# Design review: an antibody Fv against an Enterococcus cupin

The target is a cupin type-2 domain-containing protein from Enterococcus. The site is made up mostly of loops and combines acidic side chains with a patch of prolines and histidines.

Target sequence: MTDKDYEKIDEHTARKVLAYGEQLMVVAIAFNGSPETLELHDHPHEQITYVQEGSFEYVIEETTQILHAGESIYVRPHARHGARCISGKGHLIDAFSPIREDYLTKGE

Starting Fv: VH: QVQLVQSGAEVRKPGASVKVSCKASGDRFRYWDLSWVRQAPGQGLEWMGGIHVFLGYTNYAQAFQGRVTITANESTSTAYMELSSLRSEDTAIYYCARLNADSQALDYWGAGTLVTVSS VL: DIQMTQSPSTLSASIGDRVTITCRASEGISKRLAWYQQKPGKAPKLLIYKASTLESGAPSRFSGSGSGTDFTLTISSLQPDDFATYYCQQSDRGLVTFGGGTKLEIK

Folding the sequences together gives this model.
Amino acid sequence: MTDKDYEKIDEHTARKVLAYGEQLMVVAIAFNGSPETLELHDHPHEQITYVQEGSFEYVIEETTQILHAGESIYVRPHARHGARCISGKGHLIDAFSPIREDYLTKGE
Amino acid sequence: QVQLVQSGAEVRKPGASVKVSCKASGDRFRYWDLSWVRQAPGQGLEWMGGIHVFLGYTNYAQAFQGRVTITANESTSTAYMELSSLRSEDTAIYYCARLNADSQALDYWGAGTLVTVSS
Amino acid sequence: DIQMTQSPSTLSASIGDRVTITCRASEGISKRLAWYQQKPGKAPKLLIYKASTLESGAPSRFSGSGSGTDFTLTISSLQPDDFATYYCQQSDRGLVTFGGGTKLEIK
């Protein structure tokens, strides 16, 4: 279904599309280190994030939570959100609906 | 390769409506967030609104709220923008463009449709 | 809505010059900033997104910097092909705002 290699996104993060169908997509995000500032973004896609490994400062709008491995959080459509790995290394699993077509590379 | 092909130039009188189309050549149109941007002669870019095709919801710039309607047809891979109650200052080139969710930027643009409003 | 203030509105420069164009957001937008080049009679073309990431196919003499409210587009050595109008752009929850544009003219 997807490329097995992680795509580097920035100095601290890499992403891999694990699987997708018509309405659902699951993505792995690997973290090594953390940026100086937490960057927030938004998208129309519904999102559930599961912490596979490590600990994260997770911000949704004006609310901040610390999430540990095994915990999950829901991000509603268009909510500004971002995550910062605070454990040195970490791994998030993000589920999206609809699929993030923008994560699929040209020619696929 | 992604391409956006827009309908041809239009001439209208003040008070009328115009509907411009934008056909996508890619195979994932249903997942796109498609925007409409206009540019009056000698002026800058002005975002009008957009639609997420799969989700069916729209966003409109405040300046166009109540006059613009954006729709999409998945089966024909075509988006539409209709602007009503036209005025001479609506004379512009109207572009469609895809809003990429990751970059939050308009990465593909149509060639534009000239709409002329004159009495 | 987030306002984008772009300056200067017109800039005259010579081939080989280092050129800087600025954009200020009315509130913090992190790195959610894009730059476009537009030539007369053509649609805009994406140059830079996420403040500093160069779009595939864009010349390496273009660079972007900034975070928060203040952003800069730099052309390291101006070429004849670079005379155009440049726009900055942000997106917030699907609402898009452009700067007023900077027309870069030959001196």
């Amino acid at each position: 279904m997807t490329d097995k290699d992680y795509e580097k996104i920035d100095e601290h993060t890499a992403r891999k599309v694990l699987a997708y169908g018509e309405q659902l997509m699951v993505v792995a995000i690997a973290f090594n280190g953390s940026p100086e500032t937490l960057e927030l973004h938004d998208h129309p896609h519904e999102q559930i994030t599961y912490v596979q490994e490590g600990s994260f400062e997770y911000v949704i709008e004006e609310t901040t939570q610390i999430l540990h491995a095994g915990e999950s959080i829901y991000v509603r459509p268009h909510a500004r959100h971002g995550a910062r790995c605070i454990s040195g290394k970490g791994h998030l699993i993000d589920a999206f609906s609809p699929i993030r077509e923008d994560y699929l590379t040209k020619g696929e | 390769q992604v391409q956006l092909v827009q309908s041809g130039a239009e001439v209208r009188k003040p008070g009328a409506s115009v509907k411009v189309s934008c056909k996508a050549s890619g195979d994932r149109f249903r997942y796109w967030d498609l925007s409409w941007v206009r540019q009056a002669p000698g002026q800058g870019l002005e975002w009008m609104g957009g639609i997420h095709v799969f989700l069916g919801y729209t966003n409109y710039a405040q300046a166009f709220q109540g006059r613009v309607t954006i729709t999409a047809n998945e089966s024909t891979s075509t988006a539409y923008m209709e602007l009503s109650s036209l005025r001479s200052e609506d004379t512009a080139i109207y572009y469609c463009a895809r809003l990429n969710a990751d970059s939050q930027a308009l990465d593909y643009w149509g060639a534009g449709t000239l709409v002329t409003v004159s009495s | 809505d987030i306002q984008m203030t772009q300056s200067p509105s017109t800039l005259s420069a010579s081939i080989g010059d280092r050129v800087t164009i600025t954009c200020r957001a009315s509130e913090g937008i992190s790195k959610r900033l894009a730059w476009y080049q537009q030539k007369p009679g053509k649609a805009p073309k994406l140059l830079i997104y996420k403040a500093s990431t160069l779009e595939s196919g864009a010349p390496s003499r273009f660079s972007g910097s900034g975070s928060g409210t203040d952003f800069t587009l730099t052309i390291s050595s101006l070429q004849p092909d670079d005379f155009a109008t440049y726009y900055c752009q942000q997106s917030d929850r699907g609402l898009v705002t452009f700067g007023g544009g900077t027309k870069l003219e030959i001196k």

HC and LC mark the binder's heavy and light chains, numbered sequentially along each chain shown. All structures and binding changes here are a model's predictions, with nothing measured at the bench.

At the start, CDR-H1 meets target E22 and E101, and CDR-H2 covers target P44 and P98. CDR-H3 forms salt bridges with target R15 and E101, while the LC lies along target E39, L40, D42 and H78. Each variant is built from and compared with the reference, meaning the best design so far.

## 1. HC Y57->G, HC N100->S and LC K31->R

HC Y57 rests against target P44 and H78, HC N100 grazes target D102, and LC K31 forms a salt bridge with target E39. With the three replacements, the variant ranks about the same, so the starting Fv remains the reference.

LC R31 keeps the salt bridge, HC S100 stays marginal, and HC G57 has no lasting contact. The tyrosine's packing seems dispensable, although opposing effects could be cancelling.

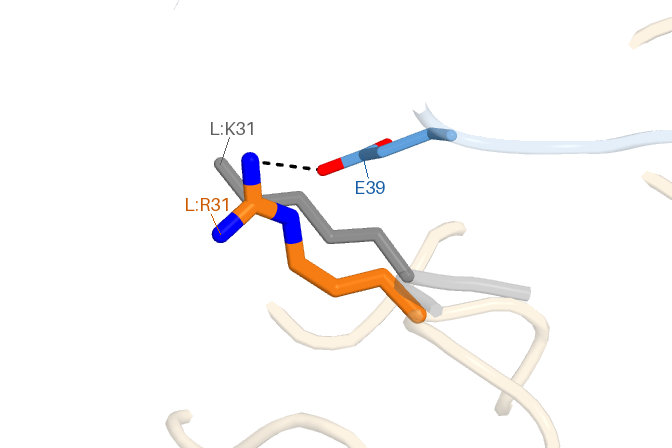
LC K31->R beside target E39, with the old side chain gray, the new one orange and the target blue. Dashes in these pictures mark polar contacts in a single prediction; the text goes by what most predictions agree on, which may be fewer bonds.

## 2. HC R28->G, HC Y31->K and HC Y57->W

HC R28 hydrogen-bonds to target Y20 and the E108 backbone and lies against E101 and L104. HC Y31 touches target E22, I99 and E101, while HC Y57 meets target P44 and H78. The variant is predicted to bind far more weakly.

The model cannot place it reliably, so its contacts are unknown. Losing two well-connected CDR-H1 side chains is a plausible cause, but the replacements cannot be judged separately.

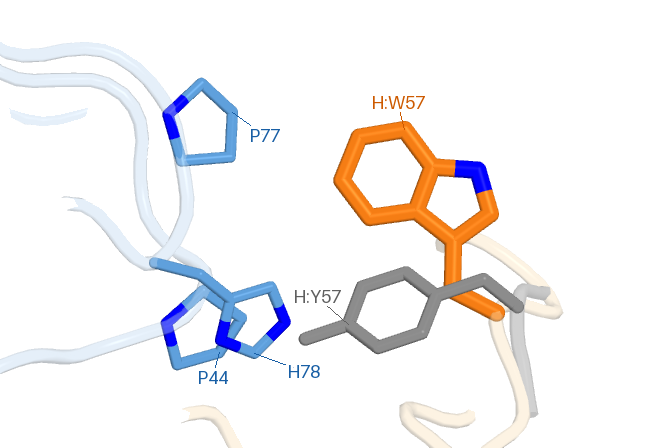
HC Y57->W overlaid on the reference pose, with target P44, P77 and H78.

## 3. HC Y31->V

The CDR-H1 tyrosine hydrogen-bonds to the backbone of target E22 and nestles against E22, I99 and E101. Valine in its place ranks far worse.

No dependable binding geometry emerges. Valine is hydrophobic but short and has no hydroxyl, so it probably cannot span the target segments that tyrosine joins.

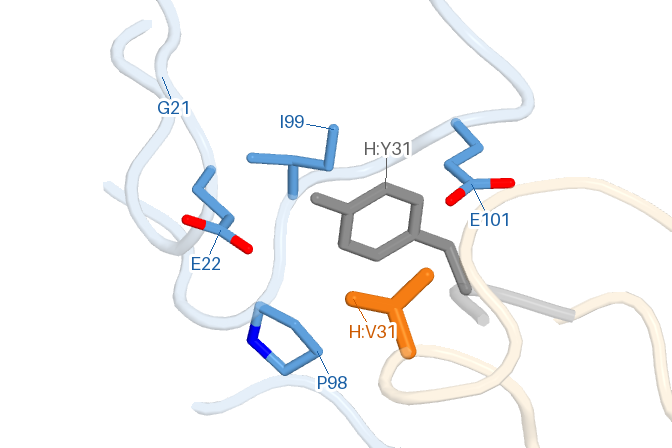
HC Y31->V with target G21, E22, P98, I99 and E101.

## 4. LC R93->Y

In CDR-L3, R93 leans on target H78 and uses its own backbone to hydrogen-bond to target D42. By the model, the tyrosine variant is much less likely to bind.

Its placement is uncertain. A backbone bond needs no particular side chain, so the cause may be a large, rigid ring fitting poorly where arginine can bend.

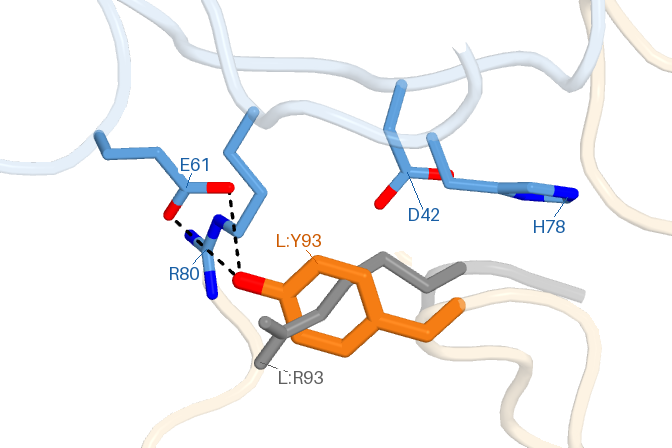
LC R93->Y with target D42, E61, H78 and R80.

## 5. HC Y57->F, LC D92->Y and LC G94->R

HC Y57 contacts target P44 and H78. In CDR-L3, D92 sits near the like-charged target D42, and G94 brushes target D42 and H78. This combination is far inferior by the score and yields no trustworthy complex.

Since variant 1 tolerates losing the whole HC Y57 side chain, suspicion falls on the added bulk in CDR-L3, though neither LC replacement is isolated.

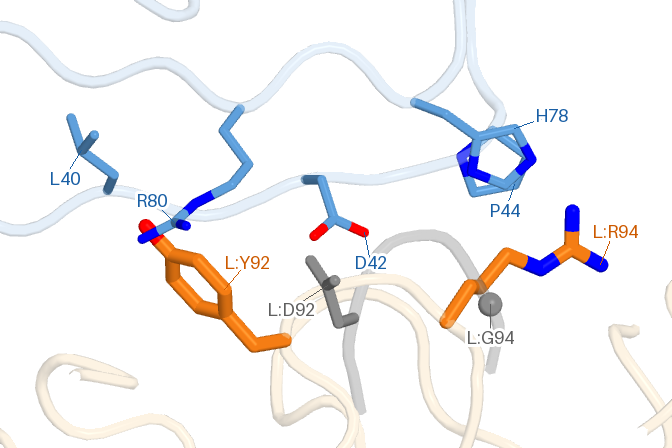
LC D92->Y and LC G94->R overlaid on the reference pose, with target L40, D42, P44, H78 and R80.

## 6. HC R98->D, HC N100->D and LC G94->P

HC R98 in CDR-H3 forms a salt bridge with target E101. HC N100 only skims target D102, as LC G94 does target D42 and H78. The variant ranks far worse.

The model finds no convincing arrangement. The new carboxylates would face an acidic stretch and remove a salt bridge, while proline could distort CDR-L3. Any of these may contribute.

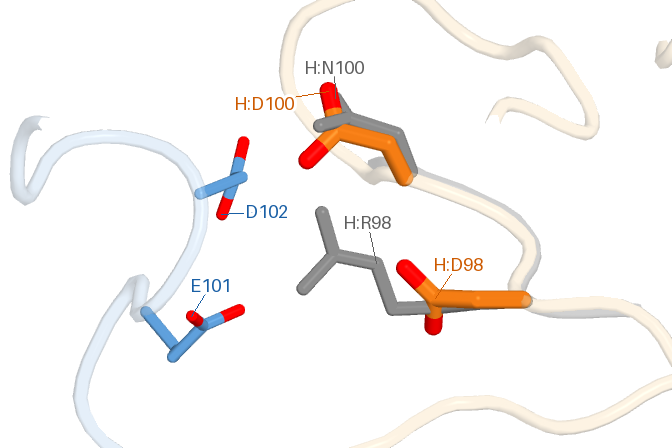
HC N100->D and HC R98->D overlaid on the reference pose, with target E101 and D102.

## 7. HC R30->I

R30 in CDR-H1 pairs with the carboxylate of target E22. With isoleucine there, the Fv is predicted to bind much more weakly.

Its contacts cannot be read with confidence. Isoleucine cannot form a salt bridge, which suggests that positive charge near target E22 helps hold this reference in place.

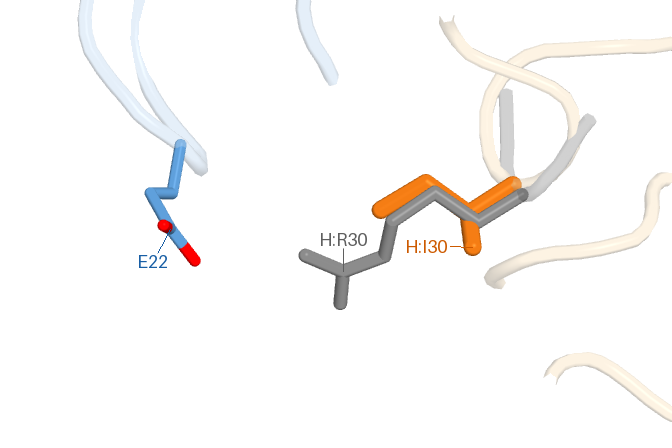
HC R30->I overlaid on the reference pose, with target E22.

## 8. HC Y31->R

This replacement puts a positive charge where tyrosine lies among target E22, I99 and E101. The result is far inferior by the score, with no reliable placement.

Having acidic neighbours apparently does not make arginine a suitable substitute. Taken with the valine result, this points to a need for tyrosine's ring, its hydrogen bond, or both.

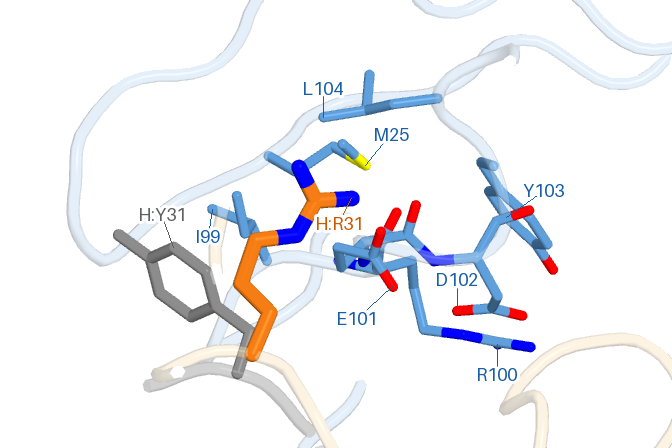
HC Y31->R overlaid on the reference pose, with target M25, I99, R100, E101, D102, Y103 and L104.

## 9. HC A101->D

A101 in CDR-H3 makes only glancing contact with target D42, H43, H45, R100 and D102. Aspartate leaves the Fv much less likely to bind, by the model.

The modelled complex is uncertain. A carboxylate here may be crowded, partly stripped of water, or repelled by the target's aspartates.

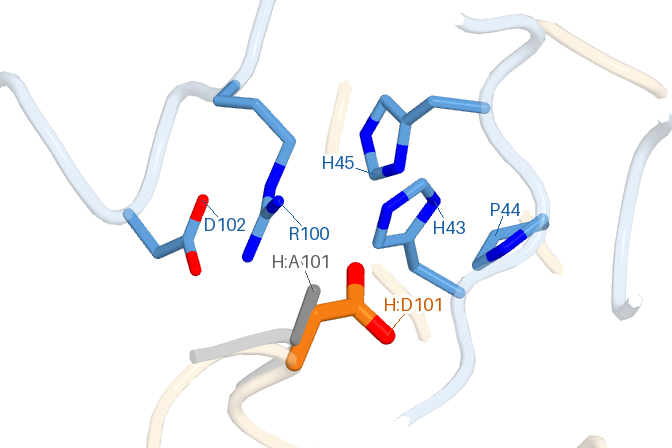
HC A101->D with target H43, P44, H45, R100 and D102.

## 10. HC H52->W

H52 in CDR-H2 sits against target P44. The tryptophan variant ranks far worse than the reference.

No clear pose is available to explain why. Aromatic rings often pack well on proline, but the fused rings of tryptophan may be too large for this space.

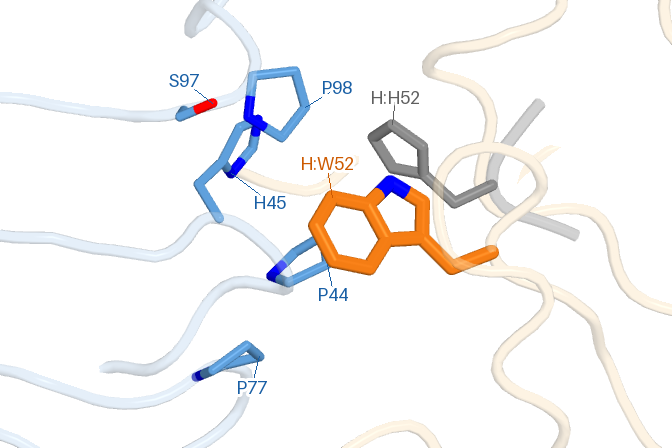
HC H52->W with target P44, H45, P77, S97 and P98.

## 11. HC L55->G

L55, also in CDR-H2, covers target P44 and P98. Without this side chain, the Fv is predicted to bind far more weakly.

The model cannot settle on a complex. Glycine probably leaves the prolines without a hydrophobic partner and may also loosen the loop.

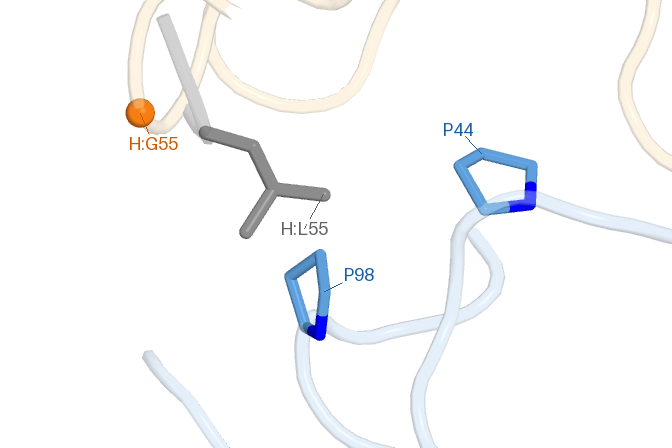
HC L55->G overlaid on the reference pose, with target P44 and P98.

## 12. HC A101->V

Valine adds uncharged bulk where alanine lightly meets target D42, H43, H45, R100 and D102. By the score, the variant is far inferior, and its geometry is unreliable.

Because aspartate and valine both fare badly, size is a simpler explanation than charge. Alanine's light contacts may mark a tight space with little room to grow.

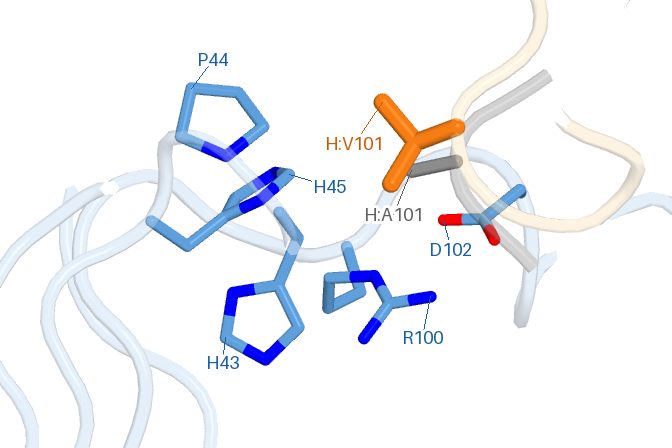
HC A101->V with target H43, P44, H45, R100 and D102.

## 13. LC G94->V

G94 in CDR-L3 lies just within reach of target D42 and H78. The model rates the valine variant much less likely to bind.

It has no dependable pose. Glycine may permit a close approach or backbone turn that other residues cannot, a reading that also fits the arginine and proline in variants 5 and 6.

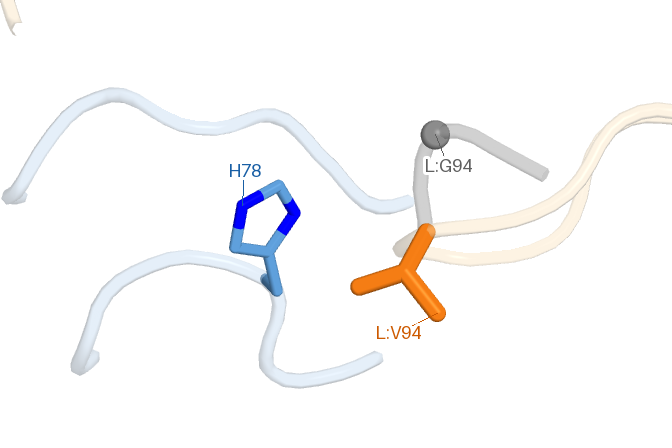
LC G94->V with target H78.

## 14. LC D92->R

LC D92 is close to target D42, which is also negative, and arginine reverses the binder's charge there. This variant ranks far worse.

Its contacts are unresolved. Target R80 is also nearby, so arginine may trade one repulsion for another. Added bulk could matter too, as it may for the tyrosine in variant 5.

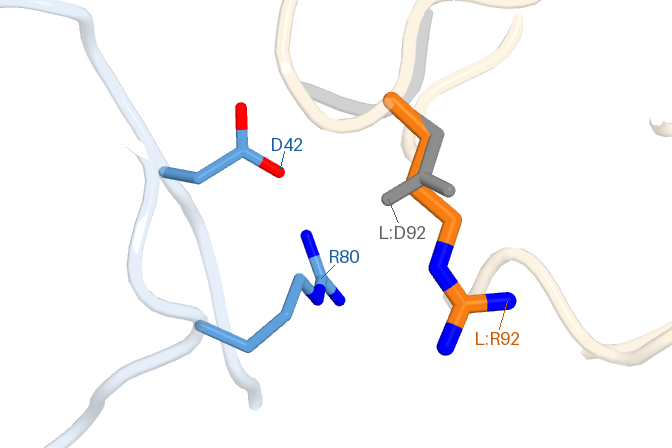
LC D92->R with target D42 and R80.

## 15. HC W32->K

W32 in CDR-H1 presses its ring against target E101. The lysine variant is predicted to bind more tightly and becomes the reference.

HC K32 forms a salt bridge with target E101, which also pairs with HC R98, and neighbouring HC Y31 gains contact with target P98. A flexible, positive side chain probably complements the glutamate better than a large, neutral ring does.

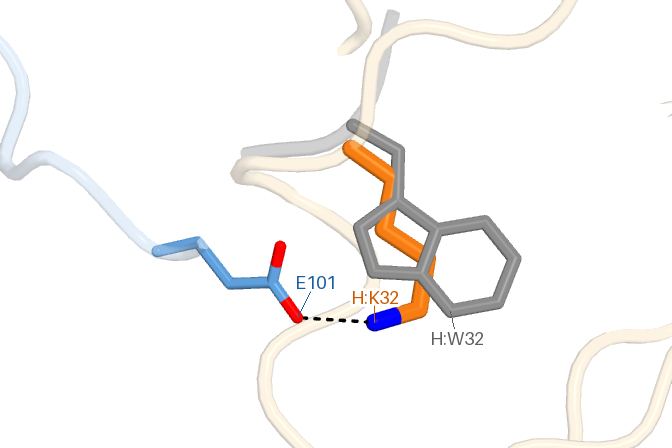
HC W32->K with target E101.

## 16. HC H52->F, HC L55->Y and LC R93->H

In the new reference, HC H52 only grazes target P44, H45 and P98, and HC L55 covers both prolines. LC R93 touches target H78, bonds through its backbone to target D42, and lies near the like-charged target R80. The variant is superior by the score, and all three replacements join HC K32 in the reference.

HC F52 now packs against target P44, H45 and P98. HC Y55 rests on target P98 and hydrogen-bonds to the S97 backbone. LC H93 keeps the backbone bond, adds a hydrogen bond to target E61 and lies against R80.

Elsewhere, HC Q104 meets target H41, and LC S30 and R32 gain hydrogen bonds to the target L40 backbone. HC R28 loses its packing with target E101, as does HC Y57 with target P44. Fuller coverage of the proline patch and less repulsion near target R80 may both help, but no single replacement can take the credit.

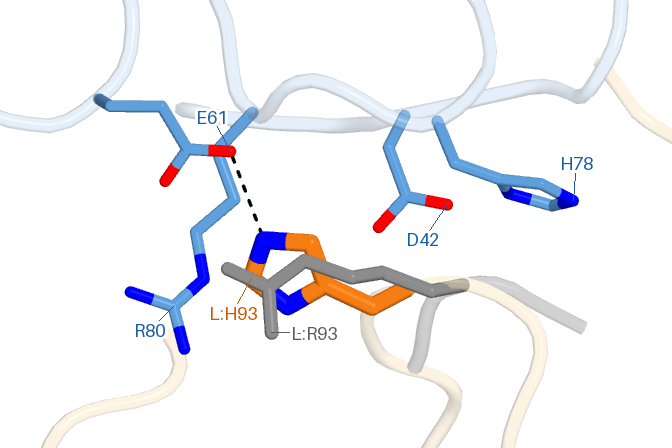
LC R93->H with target D42, E61, H78 and R80.

## 17. HC F52->H, HC R98->F and LC K50->Y

HC F52 covers target P44, H45 and P98, HC R98 pairs with target E101, and LC K50 in CDR-L2 scarcely reaches target I9. Together, the replacements rank far worse, and the reference stands.

No credible complex is predicted. As in variant 6, the HC R98 salt bridge is removed, making it a reasonable suspect, but other replacements accompany it both times.

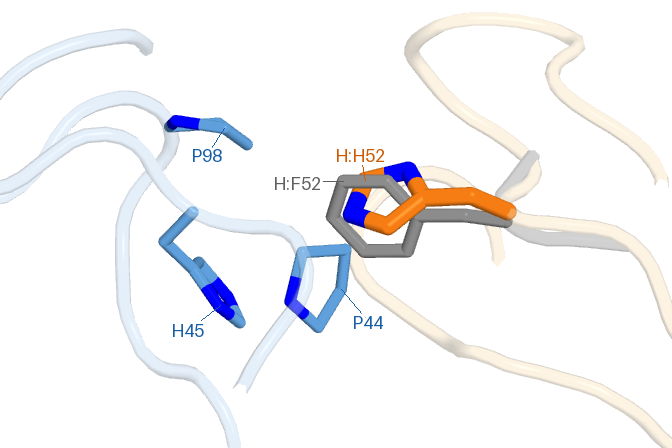
HC F52->H overlaid on the reference pose, with target P44, H45 and P98.

## 18. HC S103->Y

HC S103 in CDR-H3 has no consistent contact with the target. With tyrosine there, the Fv is more likely to bind, by the model, and the replacement is kept.

HC Y103 has no consistent contact either. Meanwhile, LC S30 loses its hydrogen bond to the target L40 backbone, and LC R32 loses its packing against that residue. The contacts do not explain the gain.

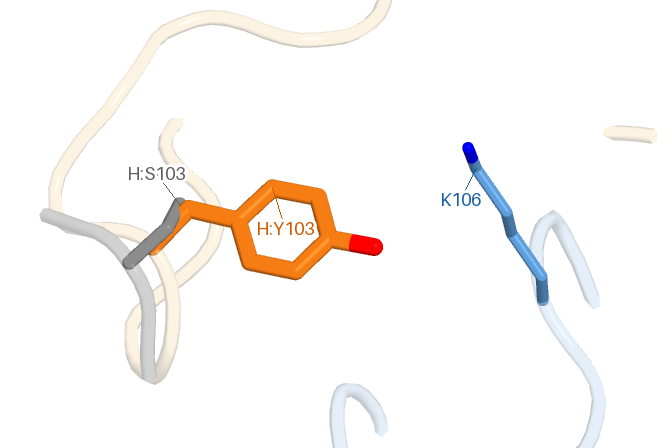
HC S103->Y with target K106.

## The resulting design

Variant 18 is the best overall, carrying HC W32->K, HC H52->F, HC L55->Y, HC S103->Y and LC R93->H. It ranks far better than the starting Fv, and the model is confident in its interface.

Final Fv: VH: QVQLVQSGAEVRKPGASVKVSCKASGDRFRYKDLSWVRQAPGQGLEWMGGIFVFYGYTNYAQAFQGRVTITANESTSTAYMELSSLRSEDTAIYYCARLNADYQALDYWGAGTLVTVSS VL: DIQMTQSPSTLSASIGDRVTITCRASEGISKRLAWYQQKPGKAPKLLIYKASTLESGAPSRFSGSGSGTDFTLTISSLQPDDFATYYCQQSDHGLVTFGGGTKLEIK

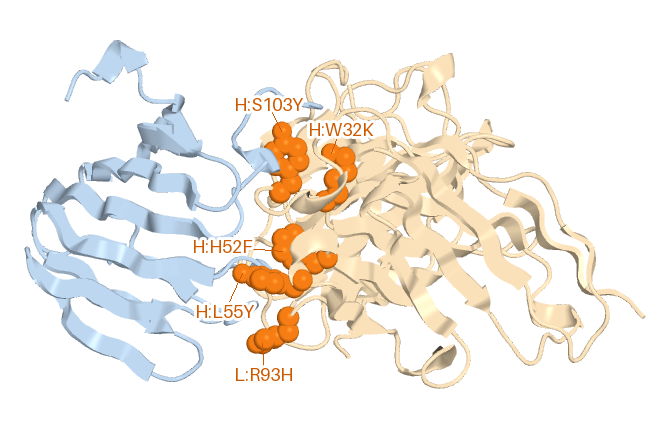
The whole final complex, with the target pale blue, the binder pale orange and side chains that differ from the start as orange spheres.

## What this target wants from a binder

The predictions favor positive partners for target E101, supplied by HC K32 and HC R98, next to a tyrosine at HC 31 that reaches target E22, P98 and I99. Further salt bridges join LC K31 to target E39, where arginine also appears acceptable, and HC D102 to target R15, a pairing left untested.

Over target P44, H45 and P98, the favored design presents single aromatic rings at HC F52, F54 and Y55. Near target E61 and R80, it uses histidine at LC 93 for hydrogen bonding, while LC D92 forms a salt bridge with R80 despite lying close to target D42. The support for HC F52, HC Y55 and LC H93 is shared among them. Tyrosine is also favored at HC 103 for unclear reasons, whereas HC Y57 seems to matter little.

The predictions argue against enlarging HC A101 or LC G94, stripping the side chain from HC 55, or placing valine or arginine at HC 31. They also disfavor tryptophan at HC 52, tyrosine at LC 93 and arginine at LC 92. Isoleucine at HC 30 is costly in the starting Fv, although the HC R30 salt bridge is absent from the final model. Overall, they favor matched charges at the acidic residues, moderate aromatic bulk over the prolines, and small residues where the loops appear to pass close to the target.